# Tuning a minibinder against an archaeal SRPBCC protein

The target is an SRPBCC family protein from Archaea: MQRYEKKIKIESSPEKIYNIVLDDFNTPKWNPTVSAVIETENNKIQLDTDLGGFTITNTETDENKSVIWRMEESDLESIEYILTPKTKATEVTICIEFDNKKLLKLLKKTANLCLTGLKNYIEFIEKGGDPELYNKWDLLVTP

The starting design is a 94-residue minibinder: SMTEEVEEFVAKFPEEERAAVKEYIEDFYYIMKAFKKDDPNVEELREDFEFMAEKIAKKLPSKISSERLLKFLRKLAELVLELGDELEIDFSKN

The predicted pose of the binder on its target:
């Protein structure tokens, strides 16, 4: 079992960040690595990502503090977001658990994009941006 | 232009697959540009892009469509690695 953690500061409250992260079906709007979220025939949720499809078997939450998604047998075992209050910001930690050591470098890049994407989206909303007009790629690929 | 090449390529697929194929190409294009912006290690990026291209192509239901898409995604990956920010593709027309 391999583990990778990455932290970012987001200028928003833990409550607002928690509610956005918990909203599974809205994930493609902000997360560059997720193109779709689909409910399967077995009433499970599947993340359609550039790393493949991941079916969520269990979601564990601690209100305004953390969310963990646990996956069926796949390249990823779990994805966790941990929210730590700071002065005028929240420190958001993504923690990824996986078995295949060959994926570490790719998962580091993916985790960076996930956190940066989350920060860009939330801070866009905090500045009065309209979620319906948000483009998740603008800040990531613009020179 | 590469924008026209993408449109012509997508048109080769059965009509019911075209929207998905275009979306897969667009998402892959953008994530590759984002990765390359932050990482100078071309050989590592090539390995990452190959892994992703294989996973994306397998989303298509037929082996023929999957193999056709994979070949194109590999070509696109090399163009992104070679051209970086100079490669621009417009997906705004669907």
């Amino acid at each position: 079992m391999q583990r990778y953690e990455k932290k970012i500061k987001i200028e928003s409250s833990p409550e607002k960040i928690y509610n956005i992260v918990l909203d599974d079906f809205n994930t493609p709007k902000w997360n560059p690595t997720v193109s779709a979220v689909i409910e399967t025939e077995n009433n499970k949720i599947q993340l359609d990502t550039d790393l493949g499809g991941f079916t969520i078997t269990n979601t564990e939450t601690d209100e305004n503090k953390s969310v963990i998604w646990r996956m069926e047998e796949s390249d990823l075992e779990s994805i966790e977001y941990i929210l730590t209050p700071k002065t005028k910001a929240t420190e958001v930690t993504i923690c990824i658990e996986f078995d295949n050591k060959k994926l570490l470098k790719l998962l580091k890049k993916t985790a960076n994009l996930c956190l940066t994407g989350l920060k860009n989206y939330i801070e866009f909303i905090e500045k009065g941006g309209d979620p319906e007009l948000y483009n998740k790629w603008d800040l990531l690929v613009t020179p | 232009s590469m924008t026209e090449e993408v449109e012509e390529f997508v048109a080769k697929f059965p009509e019911e697959e075209r929207a998905a194929v275009k979306e897969y190409i667009e998402d892959f294009y953008y994530i590759m540009k984002a990765f390359k912006k932050d990482d100078p290690n071309v050989e590592e990026l090539r390995e990452d892009f190959e892994f992703m291209a294989e996973k994306i192509a397998k989303k298509l239901p037929s082996k023929i469509s999957s193999e056709r898409l994979l070949k194109f995604l590999r070509k696109l990956a090399e163009l992104v690695l070679e051209l970086g920010d100079e490669l621009e593709i417009d997906f705004s027309k669907n």

Binder helix 2 lies against the target's Leu113, Trp137 and Val141, while helix 3 covers its Leu51, Leu103 and Leu106. Around these hydrophobic patches, the target's Asp48, Asp75, Lys105 and Lys109 form salt bridges with the binder.

All structures and outcomes here come from computation, not experiment. Each mutant is compared with the reference, the best design up to that point.

## Leucine in place of Lys59

What happens when this helix 3 position loses its charge?

Result: The mutation is expected to reduce affinity sharply. Lys59 forms a salt bridge with target Asp48 and a hydrogen bond to the backbone of target Thr49. Leucine can make neither, though the mutant cannot be placed reliably enough to confirm the cause.

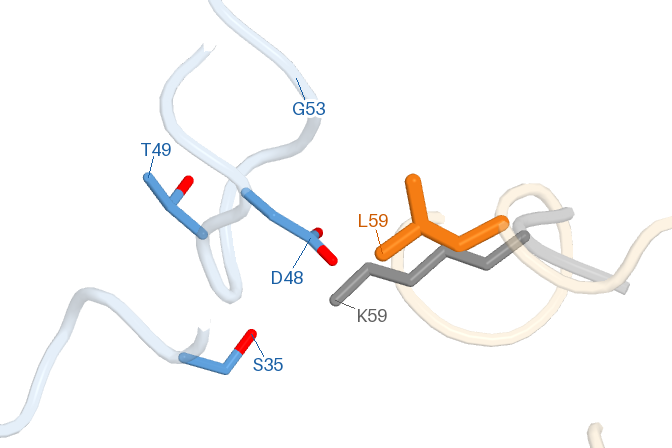
Leucine (orange) in place of Lys59 (gray), overlaid on the reference pose, with target Asp48 and Thr49 (blue). Each close-up shows one of several predicted models, with close polar atoms joined by dashes; a bond that most other predictions lack is treated as absent in the text.

## Isoleucine in place of Ala34

How does a larger side chain fare on helix 2?

Result: This is a better predicted binder and becomes the reference. Alanine only grazes the target, whereas isoleucine rests against its Leu113, Trp137 and Leu140, probably filling a hydrophobic gap. Binder Tyr24 also gains a hydrogen bond to target Asp48.

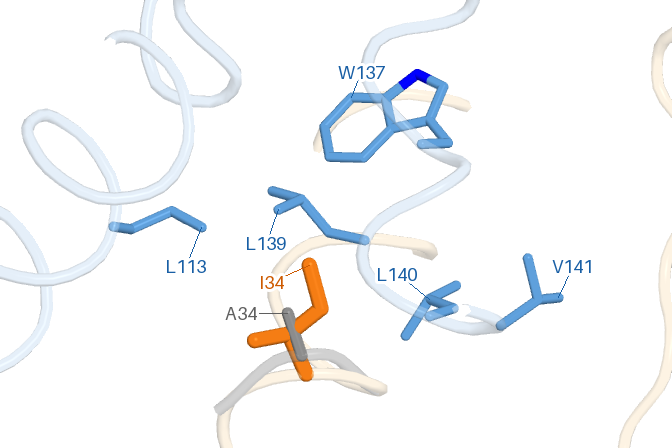
Isoleucine in place of Ala34, with target Leu113, Trp137 and Leu140.

## Tyrosine in place of Phe51

Does an added hydroxyl matter?

Result: It is expected to enhance affinity, and tyrosine joins Ile34 in the reference. The ring keeps its contacts with target Leu51, Leu103 and Leu106 and adds a hydrogen bond to target Asp75. Tyrosine seems suited to this hydrophobic patch with an acidic edge.

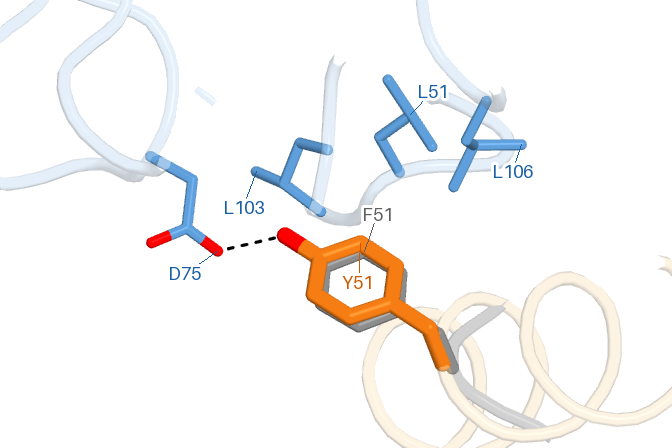
Tyrosine in place of Phe51, with target Leu51, Asp75, Leu103 and Leu106.

## Valine in place of Ile34, histidine in place of Lys59

What if both side chains get shorter?

Result: The pair is expected to hurt badly. No reliable binding arrangement emerges. Valine offers less hydrophobic surface and histidine less reach, but their effects cannot be separated.

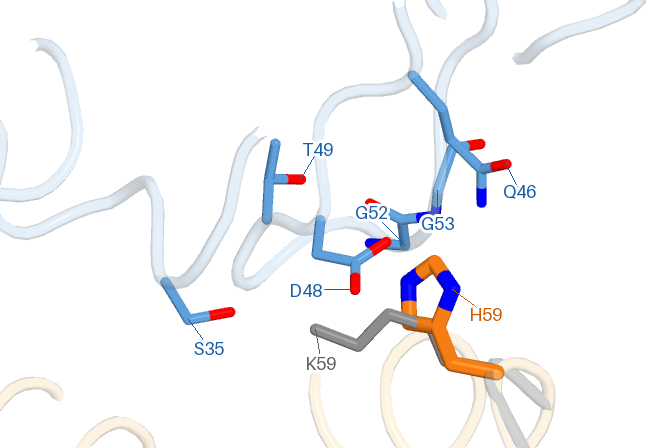
Histidine in place of Lys59, overlaid on the reference pose, with target Asp48, Thr49 and Gly52.

## Lysine in place of Asp48

How does binder helix 3 take a charge reversal?

Result: The mutant is a far poorer predicted binder. Binder Asp48 touches target Leu106 and pairs with target Lys109. A lysine would plausibly repel that partner, although the mutant has no dependable pose to inspect.

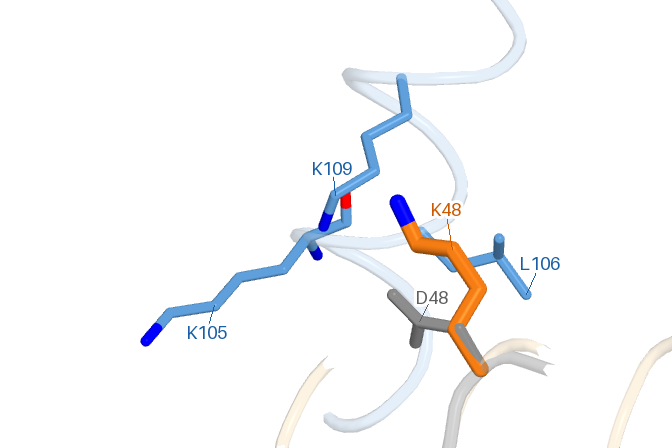
Lysine in place of binder Asp48, overlaid on the reference pose, with target Lys105, Leu106 and Lys109.

## Leucine in place of Phe35

What does a smaller hydrophobic residue do here?

Result: Predicted affinity falls steeply. Phenylalanine spans target Lys109 and Leu113, while leucine reaches only Lys109. Losing the hydrophobic contact may be the cost.

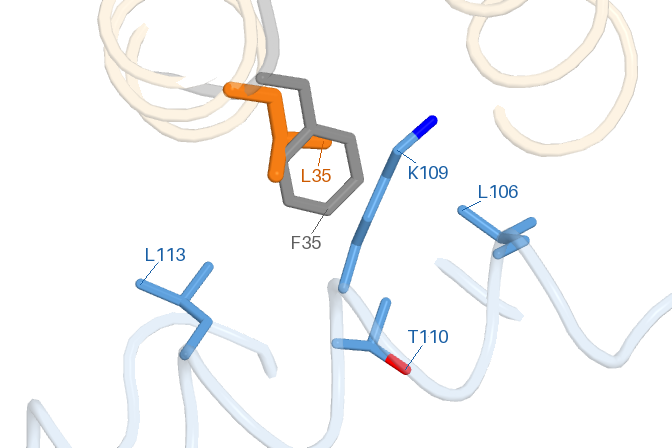
Leucine in place of Phe35, with target Lys109 and Leu113.

## Arginine in place of both Asp27 and Tyr30

How do two arginines fare on helix 2?

Result: Together they are expected to hurt. Arg27 adds a salt bridge with target Asp50 and a hydrogen bond to target Ser35. Arg30 keeps tyrosine's contact with target Trp137 but loses target Val141. New polar contacts evidently do not guarantee a gain.

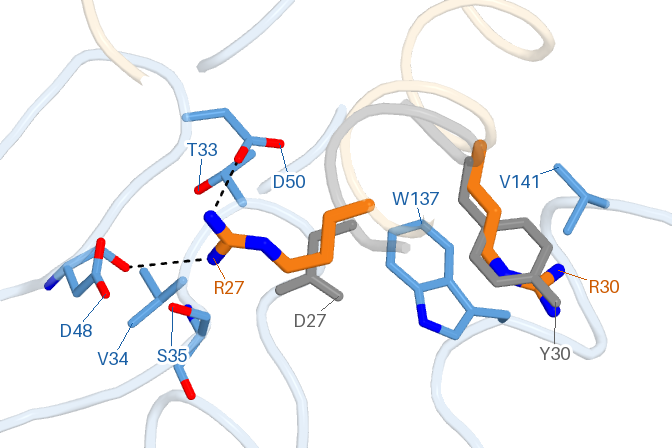
Arginines in place of Asp27 and Tyr30, with target Ser35, Asp50, Trp137 and Val141.

## Methionine in place of Ile31

What if a branched side chain becomes a flexible one?

Result: This makes a much poorer predicted binder. Isoleucine touches target Asp50, Leu113 and Trp137, and methionine retains only Leu113. Binder Tyr24 and Met52 lose contacts too, suggesting that isoleucine's shape helps seat the interface.

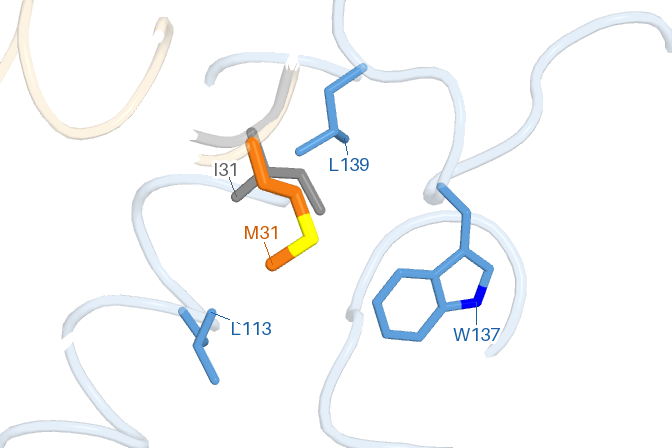
Methionine in place of Ile31, with the reference overlaid on the mutant's pose, near target Leu113 and Trp137.

## Arginine in place of Glu26, leucine in place of Lys59

What happens when one charge is reversed and another removed?

Result: The combination is expected to enhance affinity, and both mutations enter the reference. Glu26 has no lasting contact, while Arg26 sits near the like-charged target Lys136. Leu59 still touches target Asp48 and Gly52 but lacks lysine's backbone hydrogen bond.

The gain may be indirect: binder Asp27 acquires a salt bridge with target Lys136 and a hydrogen bond to target Trp137, even as binder Ile34 and Phe35 lose target Leu113. Neither mutation can take sole credit. Leucine may be tolerated this time because Lys59 in the outgoing reference already lacks its original salt bridge.

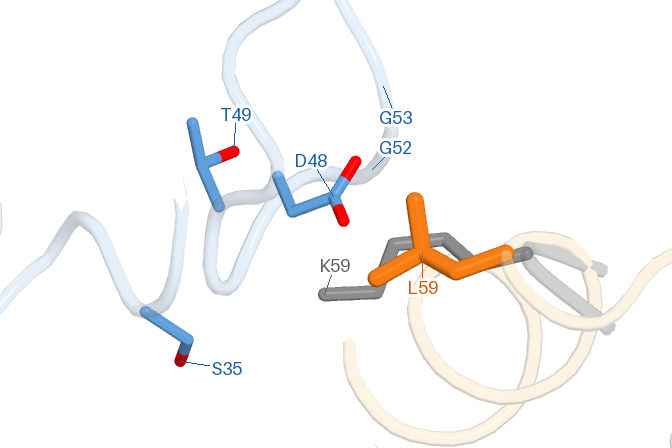
Leucine in place of Lys59, with target Asp48, Thr49 and Gly52.

## Isoleucine in place of Asp48

How does a hydrophobic residue compare with this binder acid?

Result: Predicted affinity is about the same, so the reference stays. Isoleucine gives up the salt bridge but lies against target Leu106 and Lys109. The earlier trouble with lysine may therefore reflect its positive charge more than the missing acid.

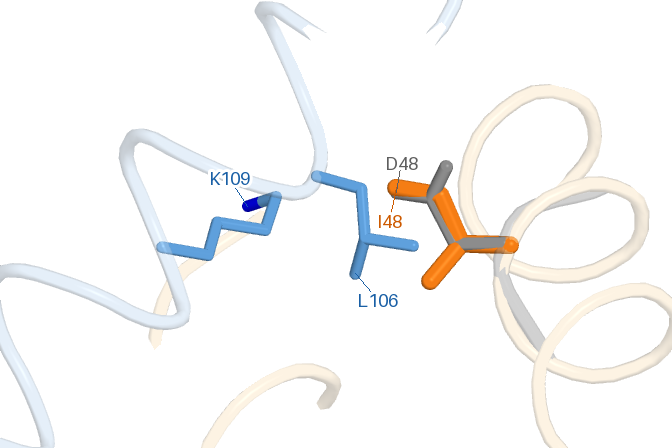
Isoleucine in place of binder Asp48, with target Leu106 and Lys109.

## Aspartate in place of Phe35

What if the ring gives way to an acid?

Result: Little change in affinity is expected. Phenylalanine now contacts only target Lys109, which aspartate merely brushes. Having already lost target Leu113, the ring may matter less than when leucine was tried.

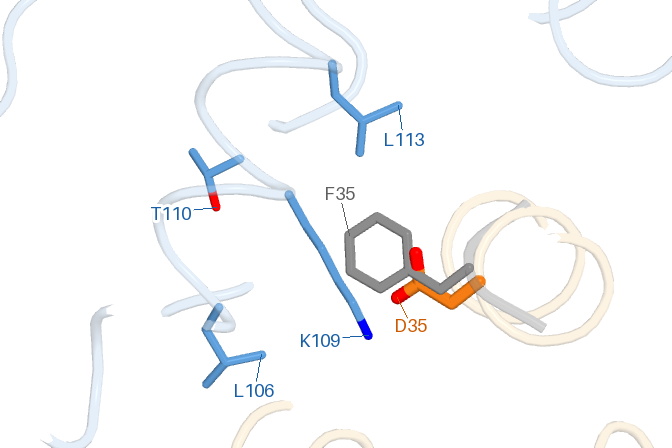
Aspartate in place of Phe35, with target Lys109 and Leu113.

## Lysine in place of Glu82

Does a charge reversal on helix 4 register?

Result: It is expected neither to help nor to hurt. That fits a position where neither residue makes lasting contact with the target.

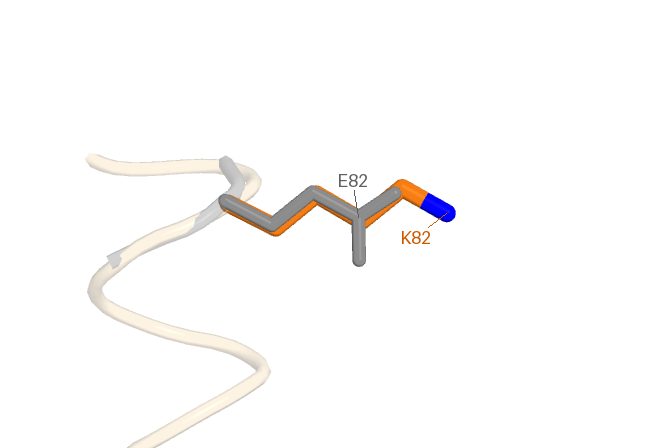
Lysine in place of Glu82, with no target residue near enough to draw.

## Tyrosine in place of Asp27

What does an aromatic ring do at this position?

Result: The mutation is expected to reduce affinity. Tyrosine reaches target Pro32 and Val34 and trades the salt bridge with target Lys136 for a hydrogen bond. Meanwhile, binder Tyr24 loses packing against target Ser35 and Asp48, so the broader contact may come at a neighbor's expense.

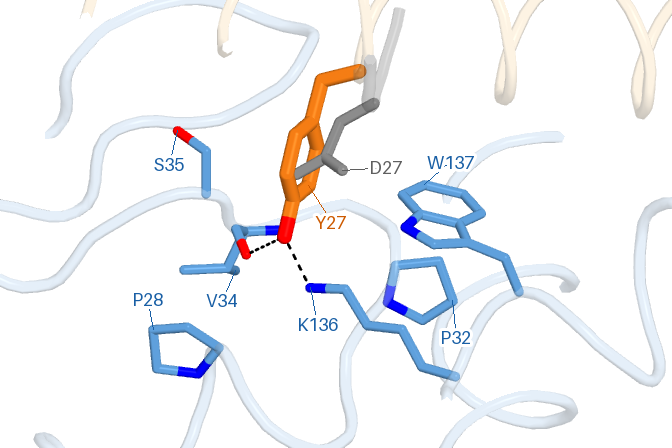
Tyrosine in place of Asp27, with target Pro32, Val34, Ser35, Lys136 and Trp137.

## Lysine in place of Glu23

Does charge matter earlier along helix 2?

Result: The mutant is a comparable predicted binder. Either side chain only skims target Ser35, so charge probably has little to act on.

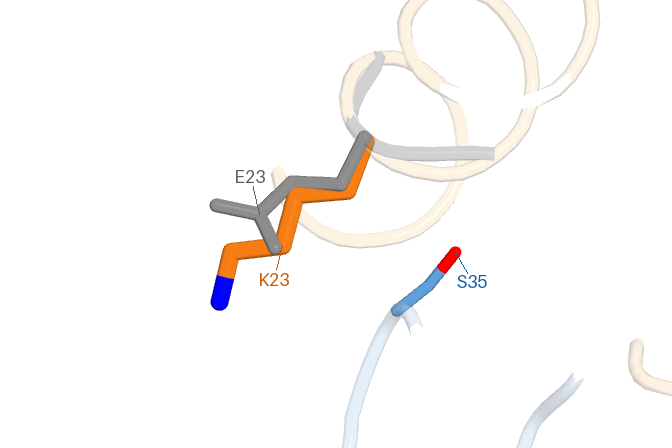
Lysine in place of Glu23, with target Ser35.

## Arginine in place of Lys55

How do the two basic residues compare?

Result: Expected affinity holds roughly level. Both touch target Leu51. Arginine loses the salt bridge with target Asp75 but hydrogen-bonds to the backbone of that leucine, perhaps an even trade.

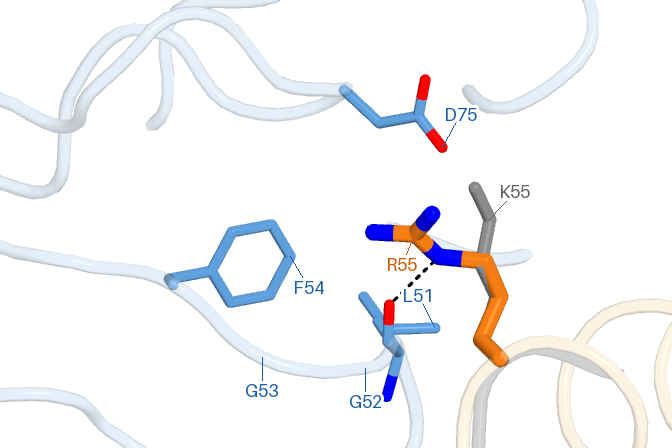
Arginine in place of Lys55, with target Leu51 and Asp75.

## Arginine in place of Asp27, methionine in place of Ile56

What comes of a longer side chain on each interface helix?

Result: This is a poorer predicted binder. Met56 touches target Asp50 as isoleucine does. Arg27 keeps a hydrogen bond to target Ser35 but loses aspartate's polar links to target Lys136 and Trp137. Position 27 is the likelier cause, though it is not isolated.

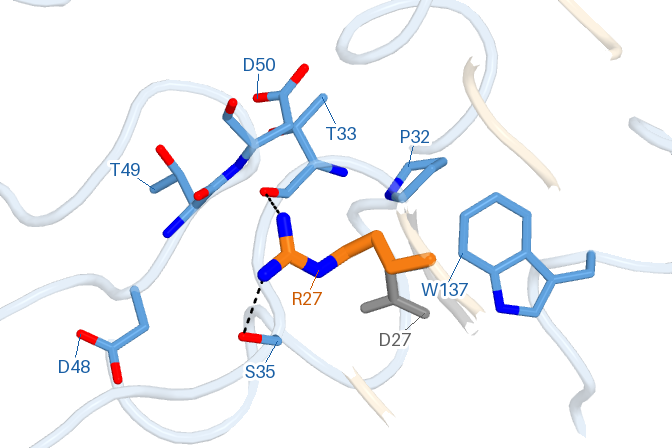
Arginine in place of Asp27, with target Thr33, Ser35 and Trp137.

## Tyrosine in place of Asp27, arginine in place of Ile31

How does helix 2 take two bulkier residues?

Result: They are expected to reduce affinity greatly. Tyr27 behaves much as before. Arg31 gains a salt bridge with target Asp50 and a hydrogen bond to target Thr110 but loses target Trp137. The drop exceeds that for tyrosine alone, suggesting that a long, charged residue suits position 31 poorly.

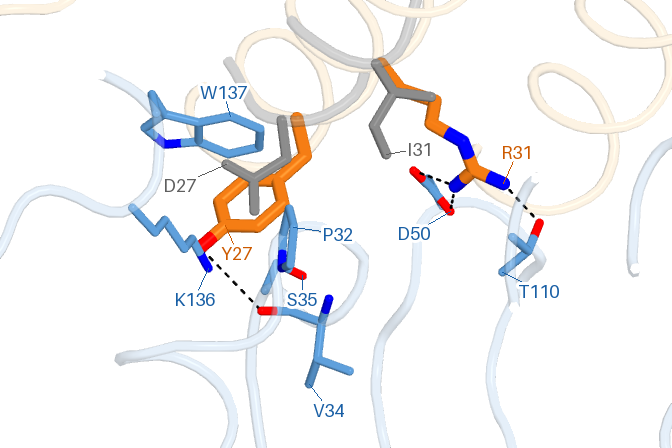
Tyrosine in place of Asp27 and arginine in place of Ile31, with target Asp50, Thr110, Lys136 and Trp137.

## Arginine in place of both Tyr30 and Lys55

What does an arginine on each interface helix do?

Result: Predicted affinity hardly moves. Arg30 preserves contact with target Trp137 and Val141, and Arg55 repeats its earlier trade. Binder Asp27 loses its polar links to target Lys136 and Trp137, so those links alone probably cannot explain that position's sensitivity.

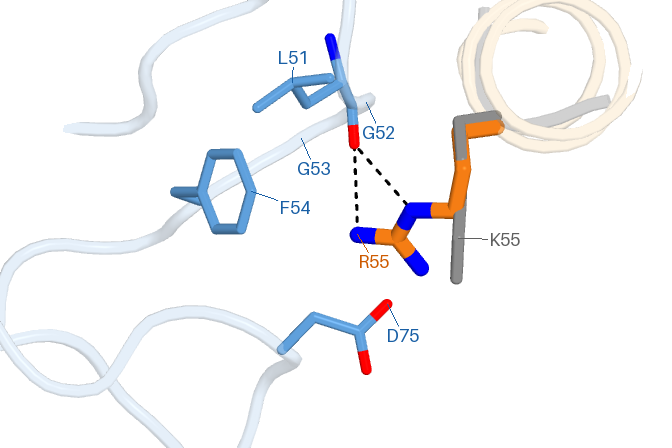
Arginine in place of Lys55, with target Leu51 and Asp75.

## Tryptophan in place of Ile34

What happens with the largest side chain here?

Result: It makes a similar predicted binder, and isoleucine stays. Tryptophan keeps target Leu140 while exchanging target Trp137 and Val141 for Asn112 and Leu113. The extra bulk appears to shift the packing without improving it.

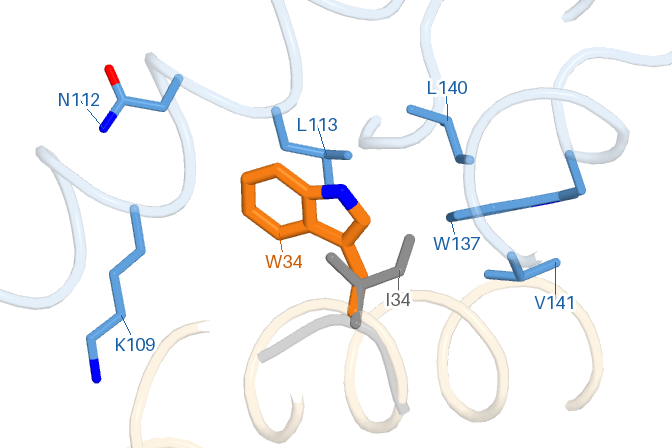
Tryptophan in place of Ile34, with target Asn112, Leu113, Trp137 and Leu140.

## The overall best design

The top-ranked sequence is: SMTEEVEEFVAKFPEEERAAVKEYIRDFYYIMKIFKKDDPNVEELREDFEYMAEKIAKLLPSKISSERLLKFLRKLAELVLELGDELEIDFSKN

It carries arginine in place of Glu26, isoleucine in place of Ala34, tyrosine in place of Phe51 and leucine in place of Lys59. It is a far better predicted binder than the start, with a confidently modelled interface.

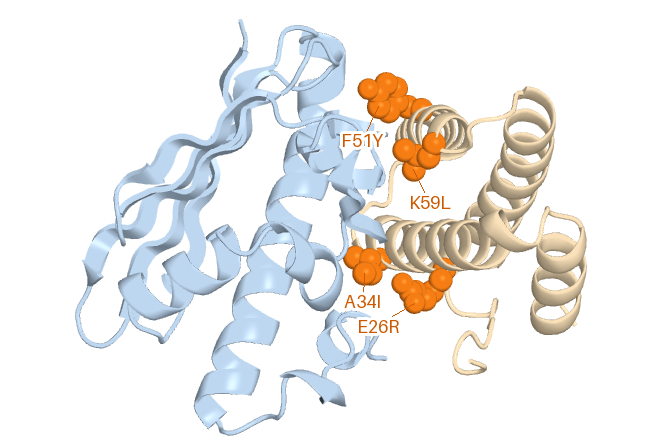
The final complex, with the target pale blue, the binder pale orange and the mutated side chains as orange spheres.

## What this target wants from a binder

The predictions favor well-fitted hydrophobic side chains against the target's Leu113, Trp137 and Leu140: isoleucine at binder position 31, and isoleucine or tryptophan at 34. At binder position 51 they favor tyrosine, which covers a leucine patch while reaching target Asp75. Aspartate is preferred at 27, and Arg26 and Leu59 are supported only as a pair. Binder positions 23, 55 and 82 tolerate the mutations tried, and 48 accepts aspartate or isoleucine.

The predictions argue against lysine at binder position 48, methionine or arginine at 31, and bulky residues at 27. Context matters too: replacing binder Phe35 looks risky while it reaches target Leu113, as does replacing Lys59 while it forms a salt bridge with target Asp48.